Interviewer: This site on a Coriobacteriia oxidoreductase mixes exposed backbone, greasy side chains and scattered charges, and a nanobody has to accommodate them all. Both chains are numbered sequentially, without antibody numbering.

The target is: MADQKYALLVDYTYFSGNHAAEIACKEELGLPLDQFGIKEVEVGPFRKAEGSDGDAWEWFYIPCPTSIFSEHWGTGGDKAGQRPLAVQVEESASMYYGTLEEMQAKMAEFDRPMVLFQL

The starting nanobody is: QVQLQESGGGLVQAGGSLRLSCAASGSISDIYTLGWYRQAPGKQRELVAAIFNYGALFYANSVKGRFTISRDNAANTVYLQMNSLKPEDTAVYYCNVARRVSESYVEDYWGQGTQVTVSS

Folding the sequences together gives this model.
Amino acid sequence: MADQKYALLVDYTYFSGNHAAEIACKEELGLPLDQFGIKEVEVGPFRKAEGSDGDAWEWFYIPCPTSIFSEHWGTGGDKAGQRPLAVQVEESASMYYGTLEEMQAKMAEFDRPMVLFQL
Amino acid sequence: QVQLQESGGGLVQAGGSLRLSCAASGSISDIYTLGWYRQAPGKQRELVAAIFNYGALFYANSVKGRFTISRDNAANTVYLQMNSLKPEDTAVYYCNVARRVSESYVEDYWGQGTQVTVSS
């Protein structure tokens, strides 16, 4: 019965890097200063189009869920319909939360690059 | 040093499916980005799908909903399941493993490539 999988979808092209998601998650889950549910980290590298110059590799600095986030939110949180505070503070900017099926569908709807985390 | 070998390419009719495999000579930890790239004749190599470090999944817009990247850690293998293939998917497909070691240096490994040809 508790078999539904959840995911976090991140639109890395519009992310501001202001650490609001990290702080919101830390406050919501009551984490000590040295622990993170969401941590902004370097993701990549990936290759630009095969080029003639030395700047072909790229990487992103985006909010990533840790195992702490997944332990709490990977099964849908404590209450039906609950969403992480981190998603609420970043909702207009860069992050979405829902079932894996919902997030895969949402990822396919966007005509822009998205990164999917399966929780 | 990691060696990568792709397989599973071939000729397929439009609408068909293929599954590409990339076998690695050694264990590949989660600090690496695993990627499938493709290069069509006269075009630049482009990223098709990736499993970034920390498990983040990425797909190019042209393949969203049709292609799925996955890995099998026990088999040291990365897969690309390609469904609903179109003639424009015709290319040599390359497996890549990479991580950023420093500001100026990316440690990367590439396979030799496998040809995928989609006929109409």

Designer: Every structure and binding outcome here is computed, not measured. Mutations are always in the binder, and each design builds on the running best, initially this nanobody.

Interviewer: Would N53Y, N96Y and R100F leave it binding any differently?

Designer: Yes, far more weakly, the prediction says. N53 in CDR2 hydrogen-bonds to target backbone at E42 and G44. In CDR3, R100 forms a salt bridge with target E42, and N96 grazes target W57. No reliable pose emerges, perhaps because aromatics cannot replace those polar links.

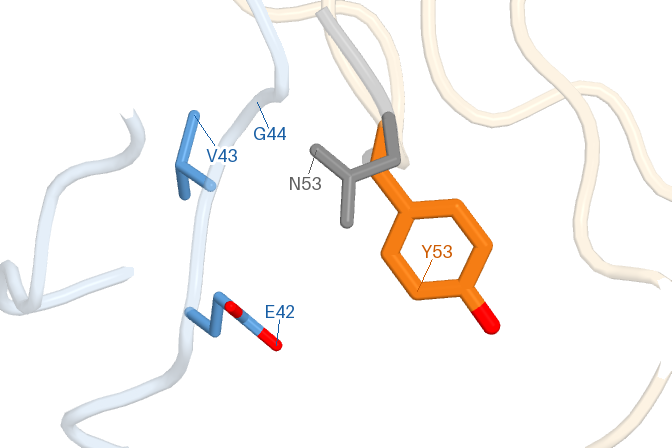
N53Y overlaid on the earlier pose near target E42 and G44, with the old side chain gray, the new orange and the target blue. Here and below, any dashes link polar atoms that lie close in one sampled model; the text goes by what most predictions agree on, which may be fewer bonds.

Interviewer: Does the A56Y, N96P variant show enhanced affinity?

Designer: No, predicted affinity is greatly diminished, and placement is uncertain. CDR2's A56 rests against target V115 and F117, where tyrosine may not fit. Proline could also distort the start of CDR3.

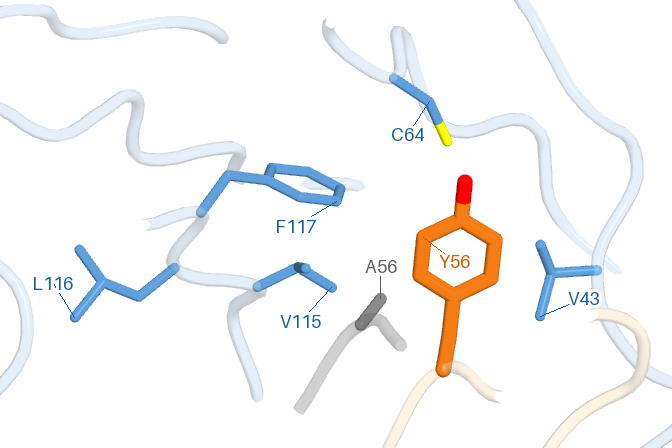
A56Y near target V115 and F117.

Interviewer: True or false: F58L with Y105R would favor binding.

Designer: True, as modelled, and this becomes the running best. In CDR2, F58 touches only target P113, while leucine also reaches F46 and M114, suggesting a better fit. CDR3's position 105 makes no lasting contact either way, though its contribution cannot be excluded.

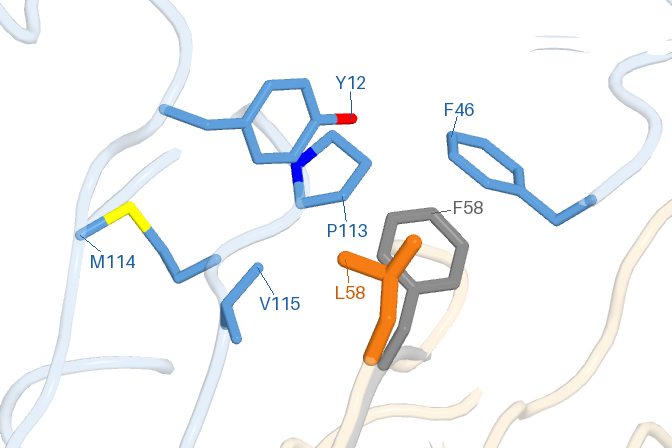
F58L near target F46, P113 and M114.

Interviewer: Do Y59F, E103Q and D108W make it a weaker binder?

Designer: Yes, much weaker in prediction, without a dependable pose. CDR2's Y59 lies against target M107. In CDR3, E103 brushes target W59 and D108 meets target W57. Two charges and a hydroxyl go while bulk arrives, so the cause is unclear.

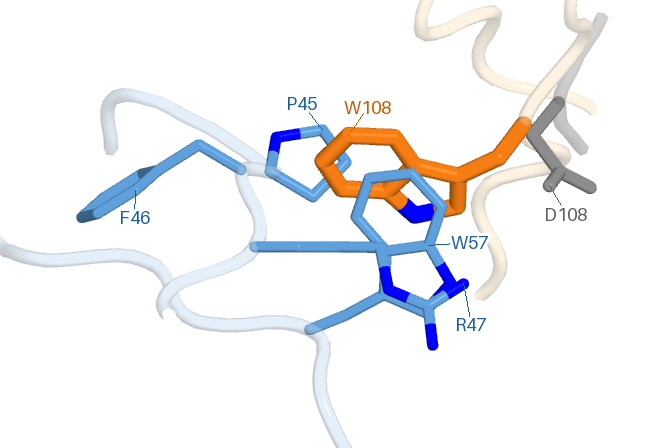
D108W overlaid on the earlier pose near target R47 and W57.

Interviewer: With Y54K and V106F, is binding tightened or loosened?

Designer: Greatly loosened, by the look of the prediction, which settles on no pose. CDR2's Y54 covers target V41 and C64, and CDR3's V106 nestles against target P45 and W57. Lysine may suit the first patch poorly, or phenylalanine may crowd the second.

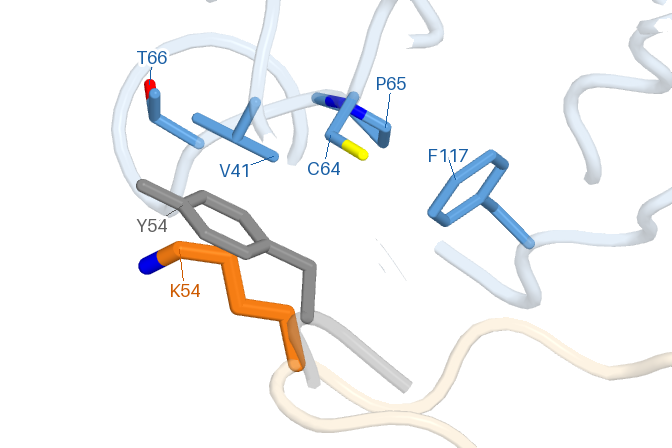
Y54K overlaid on the earlier pose near target V41 and C64.

Interviewer: Would Y59W and R100L change binding?

Designer: Yes, it is predicted to weaken. Tryptophan still meets target M107 and leucine still meets target W59, but the salt bridge to target E42 goes, as does binder N53's bond to that residue's backbone. A new bridge from binder D108 to target R47 apparently cannot compensate.

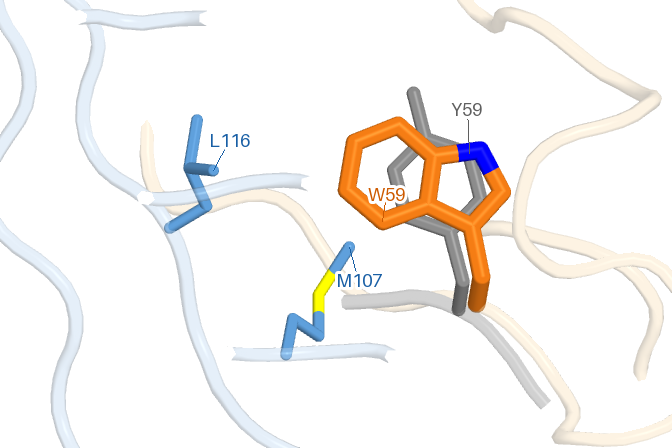
Y59W near target M107 and L116.

Interviewer: Does the L58F, V106L variant show enhanced affinity?

Designer: No, computed affinity is sharply diminished. Phenylalanine trades target F46 and M114 for F60, while leucine at 106 trades target P45 for W59. Both remain hydrophobic, so shape probably matters here.

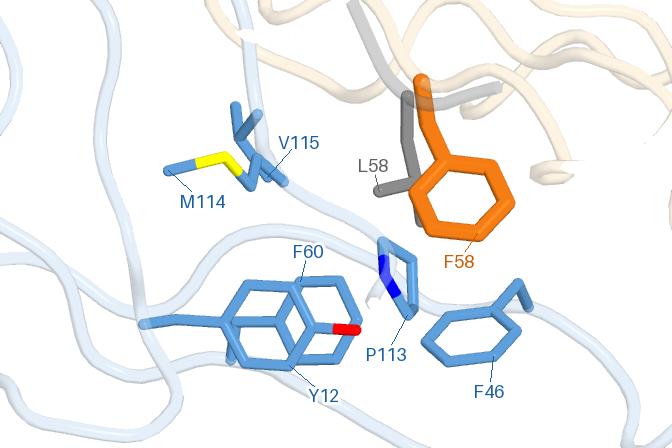
L58F near target F46, F60, P113 and M114.

Interviewer: True or false: Y54V, L57F and A98N would favor binding.

Designer: False; they are expected to disfavor it strongly, and no pose is trustworthy. CDR2's L57 pairs backbones with target L116 and touches Q118, while CDR3's A98 sits against target W57. Enlarging both might disturb close fits, and valine may cover less of target V41 and C64.

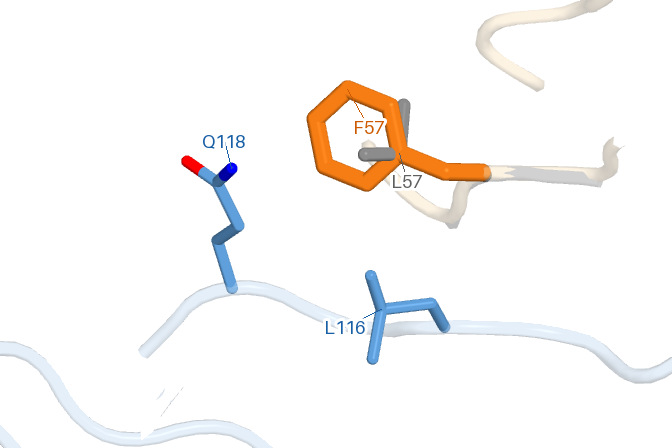
L57F near target L116 and Q118.

Interviewer: Do Y54N and R100K make it a weaker binder?

Designer: Yes, far weaker by prediction, with placement unresolved. Lysine keeps the charge but lacks arginine's broad, flat tip, which may matter beside target E42 and W59. Asparagine also offers target V41 and C64 less surface than tyrosine.

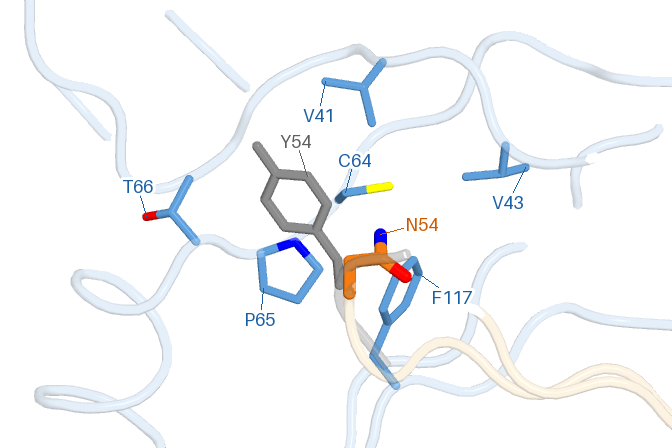
Y54N overlaid on the earlier pose near target V41 and C64.

Interviewer: With T33V and V106T, is binding tightened or loosened?

Designer: Much loosened, the model suggests, and the pose changes. CDR1's T33 hydrogen-bonds to target backbone at G44 and P45; valine lacks the hydroxyl and loses steady contact. Threonine at 106 leaves target P45 and W57 and merely skims K39. Each swap plausibly puts the wrong polarity in a similar shape.

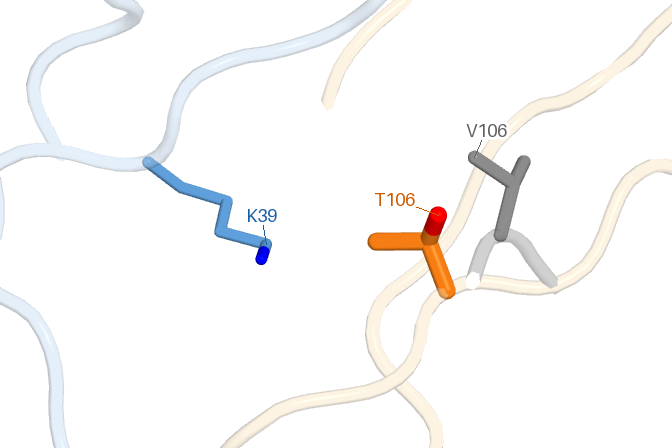
V106T near target K39, with the old binder overlaid on the new pose.

Interviewer: Would F52A, Y54E and D108E alter binding?

Designer: Yes, it is predicted to strengthen, giving a new running best. In CDR2, alanine at 52 keeps target F46 but releases V43 and G44. Binder E54 and A56 now reach target V43, and binder N53 regains a bond to target G44's backbone. E108 stays on target W57. Removing the ring at 52 may let the loop settle closer, but no mutation is isolated.

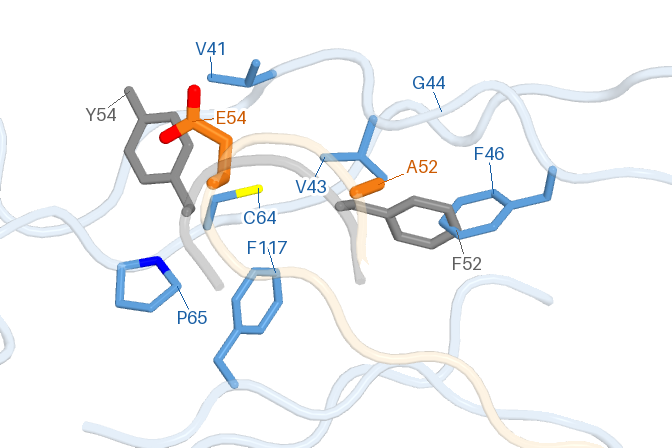
Y54E and F52A near target V41, V43, F46 and C64.

Interviewer: Does the T33V, R99I variant show enhanced affinity?

Designer: No, modelled affinity is greatly diminished, in a different pose. Valine loses the bonds to target G44 and P45, just brushing V43 and I62. CDR3's position 99 loses only a faint touch on target P45. Both T33V designs relocate, which implicates the missing hydroxyl.

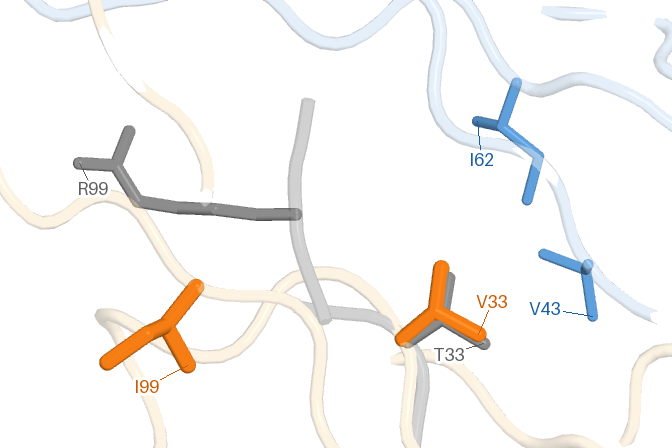
T33V and R99I near target V43 and I62, with the old binder overlaid on the new pose.

Interviewer: True or false: I31P with L58N would favor binding.

Designer: False; the prediction disfavors it. Asparagine keeps target F46 but drops P113 and M114, probably being too polar for that patch. Proline in CDR1 loses only a glancing contact with target G44.

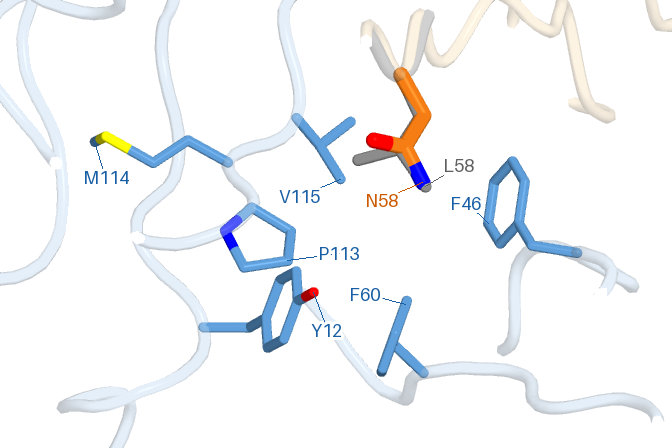
L58N near target F46, P113 and M114.

Interviewer: Do G55S and N96G make it a weaker binder?

Designer: Yes, predicted binding is much weaker, with no convincing pose. CDR2's G55 scarcely meets target L116 and F117, and N96 scarcely meets target W57, so contacts explain little. Exchanging glycines may upset loop shape.

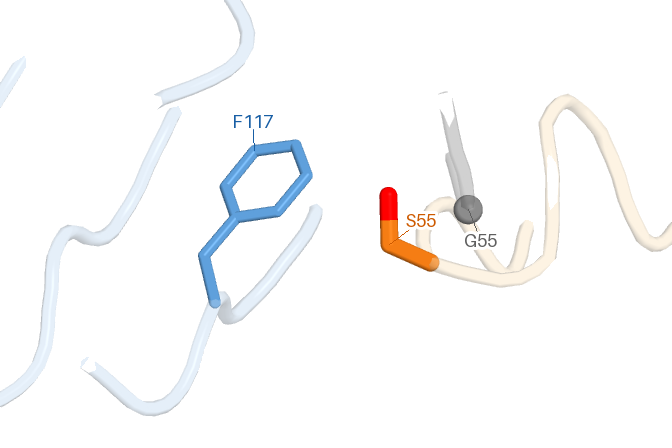
G55S near target F117.

Interviewer: With A52W and N96Y, is binding tightened or loosened?

Designer: Loosened considerably, judging by a prediction that cannot place the binder reliably. Tryptophan may overfill alanine's space against target F46, although N96Y, seen in an earlier loss, could be responsible.

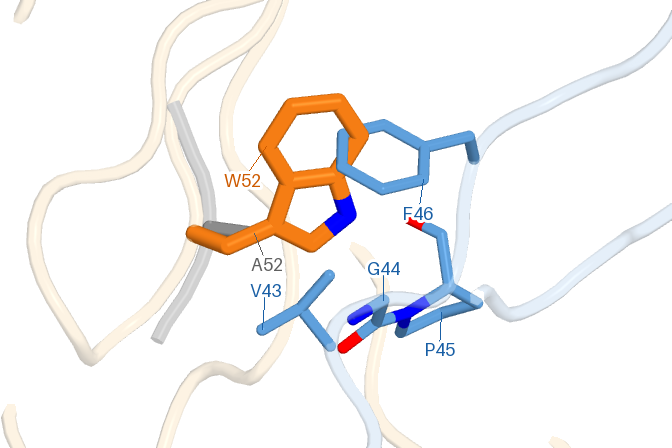
A52W overlaid on the earlier pose near target G44 and F46.

Interviewer: Would I31S and R99E make any difference?

Designer: Yes, stronger predicted binding, so both join the running best. Serine still grazes target G44, and glutamate gives up a slight touch on target P45. The gains lie elsewhere: framework Y37 hydrogen-bonds to target R47, binder A52 meets target G44, and binder Y59 meets target M107. The effect seems indirect.

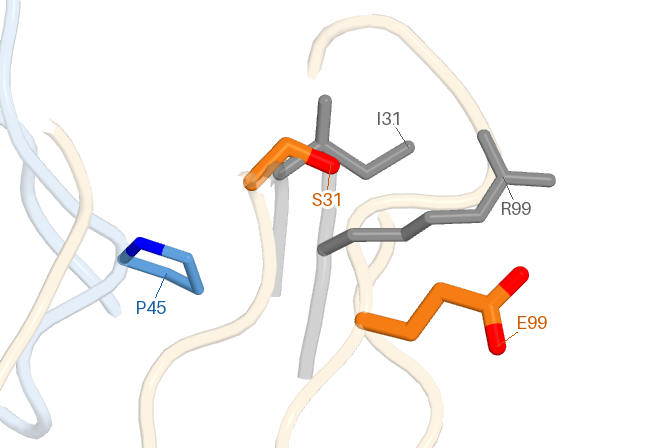
I31S and R99E near target P45.

Interviewer: Does the G55Y, Y59F, E108R variant show enhanced affinity?

Designer: No, predicted affinity falls steeply and the pose shifts. E108 by now has a salt bridge with target R47. Arginine puts like charges together, probably a cost despite its new bridge to target E50. Tyrosine at 55 gains target C64 and F117, but position 59 loses target M107, and binder Y37 loses target R47.

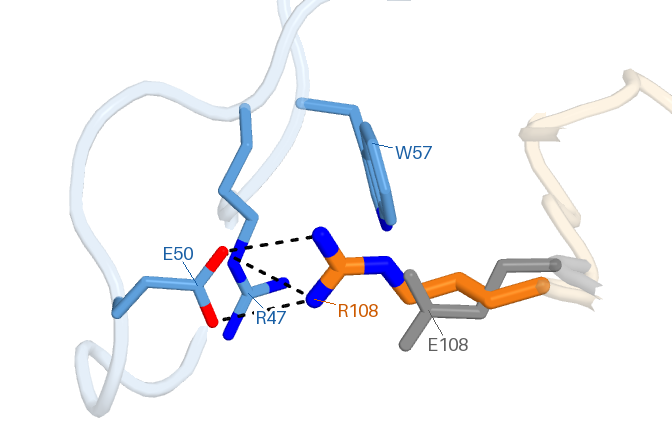
E108R near target R47, E50 and W57, with the old binder overlaid on the new pose.

Interviewer: True or false: N96Y with R100Q would favor binding.

Designer: False; they are computed to disfavor it heavily. Glutamine stays against target W59 but cannot form the salt bridge with E42. Tyrosine leans on target R47, while binder A98 loses target W57, hinting at crowding.

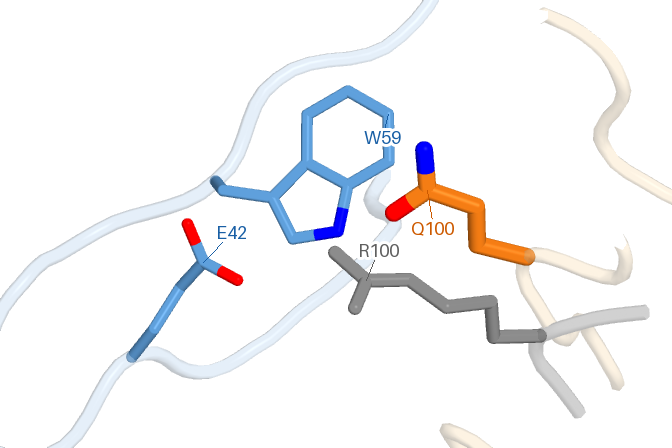
R100Q near target E42 and W59.

Interviewer: Do G55R and L57M make it a weaker binder?

Designer: Yes, far weaker in the model, with no credible pose. Methionine could in principle keep the backbone pairing with target L116, but its flexibility, or a long arginine replacing glycine, may unsettle CDR2.

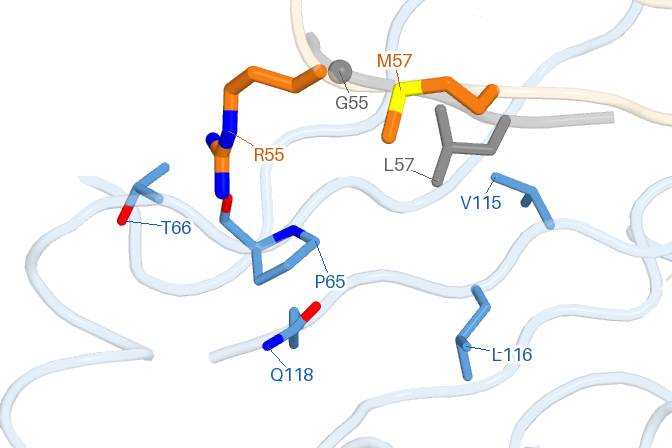
L57M and G55R near target V115, L116 and Q118.

Interviewer: Which design is best overall?

Designer: The one carrying I31S, F52A, Y54E, F58L, R99E, Y105R and D108E. It is predicted to bind far better than the start, with a confidently modelled interface.

Its sequence is: QVQLQESGGGLVQAGGSLRLSCAASGSISDSYTLGWYRQAPGKQRELVAAIANEGALLYANSVKGRFTISRDNAANTVYLQMNSLKPEDTAVYYCNVAERVSESRVEEYWGQGTQVTVSS

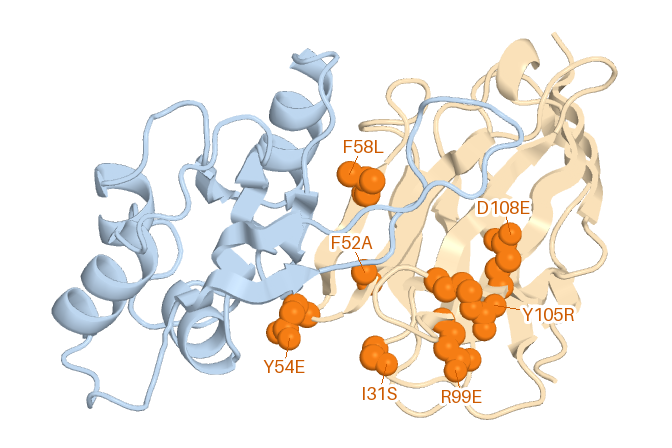
The final complex, target pale blue and binder pale orange, with changed side chains as orange spheres.

Interviewer: What does this target want from a binder?

Designer: The predictions favor hydrogen bonds to its exposed backbone: binder T33 and N53 along target E42 to P45, binder L57 paired with target L116, and framework N61 and K64 along target F110 to R112. They favor compact hydrophobic side chains, with alanine at 52 and leucine at 58 on target F46, alanine at 56 on target F117, and A98 and V106 on target W57. Glutamate at 54 is accommodated beside target V41 and V43. Charges do best matched, binder R100 with target E42 and binder E108 with target R47.

They discourage losing the hydroxyl at 33 or the arginine at 100, adding bulk at the compact positions, facing target R47 with a positive charge, and replacing binder G55 or N96. Since mutations always come in groups, each single-position preference remains an inference.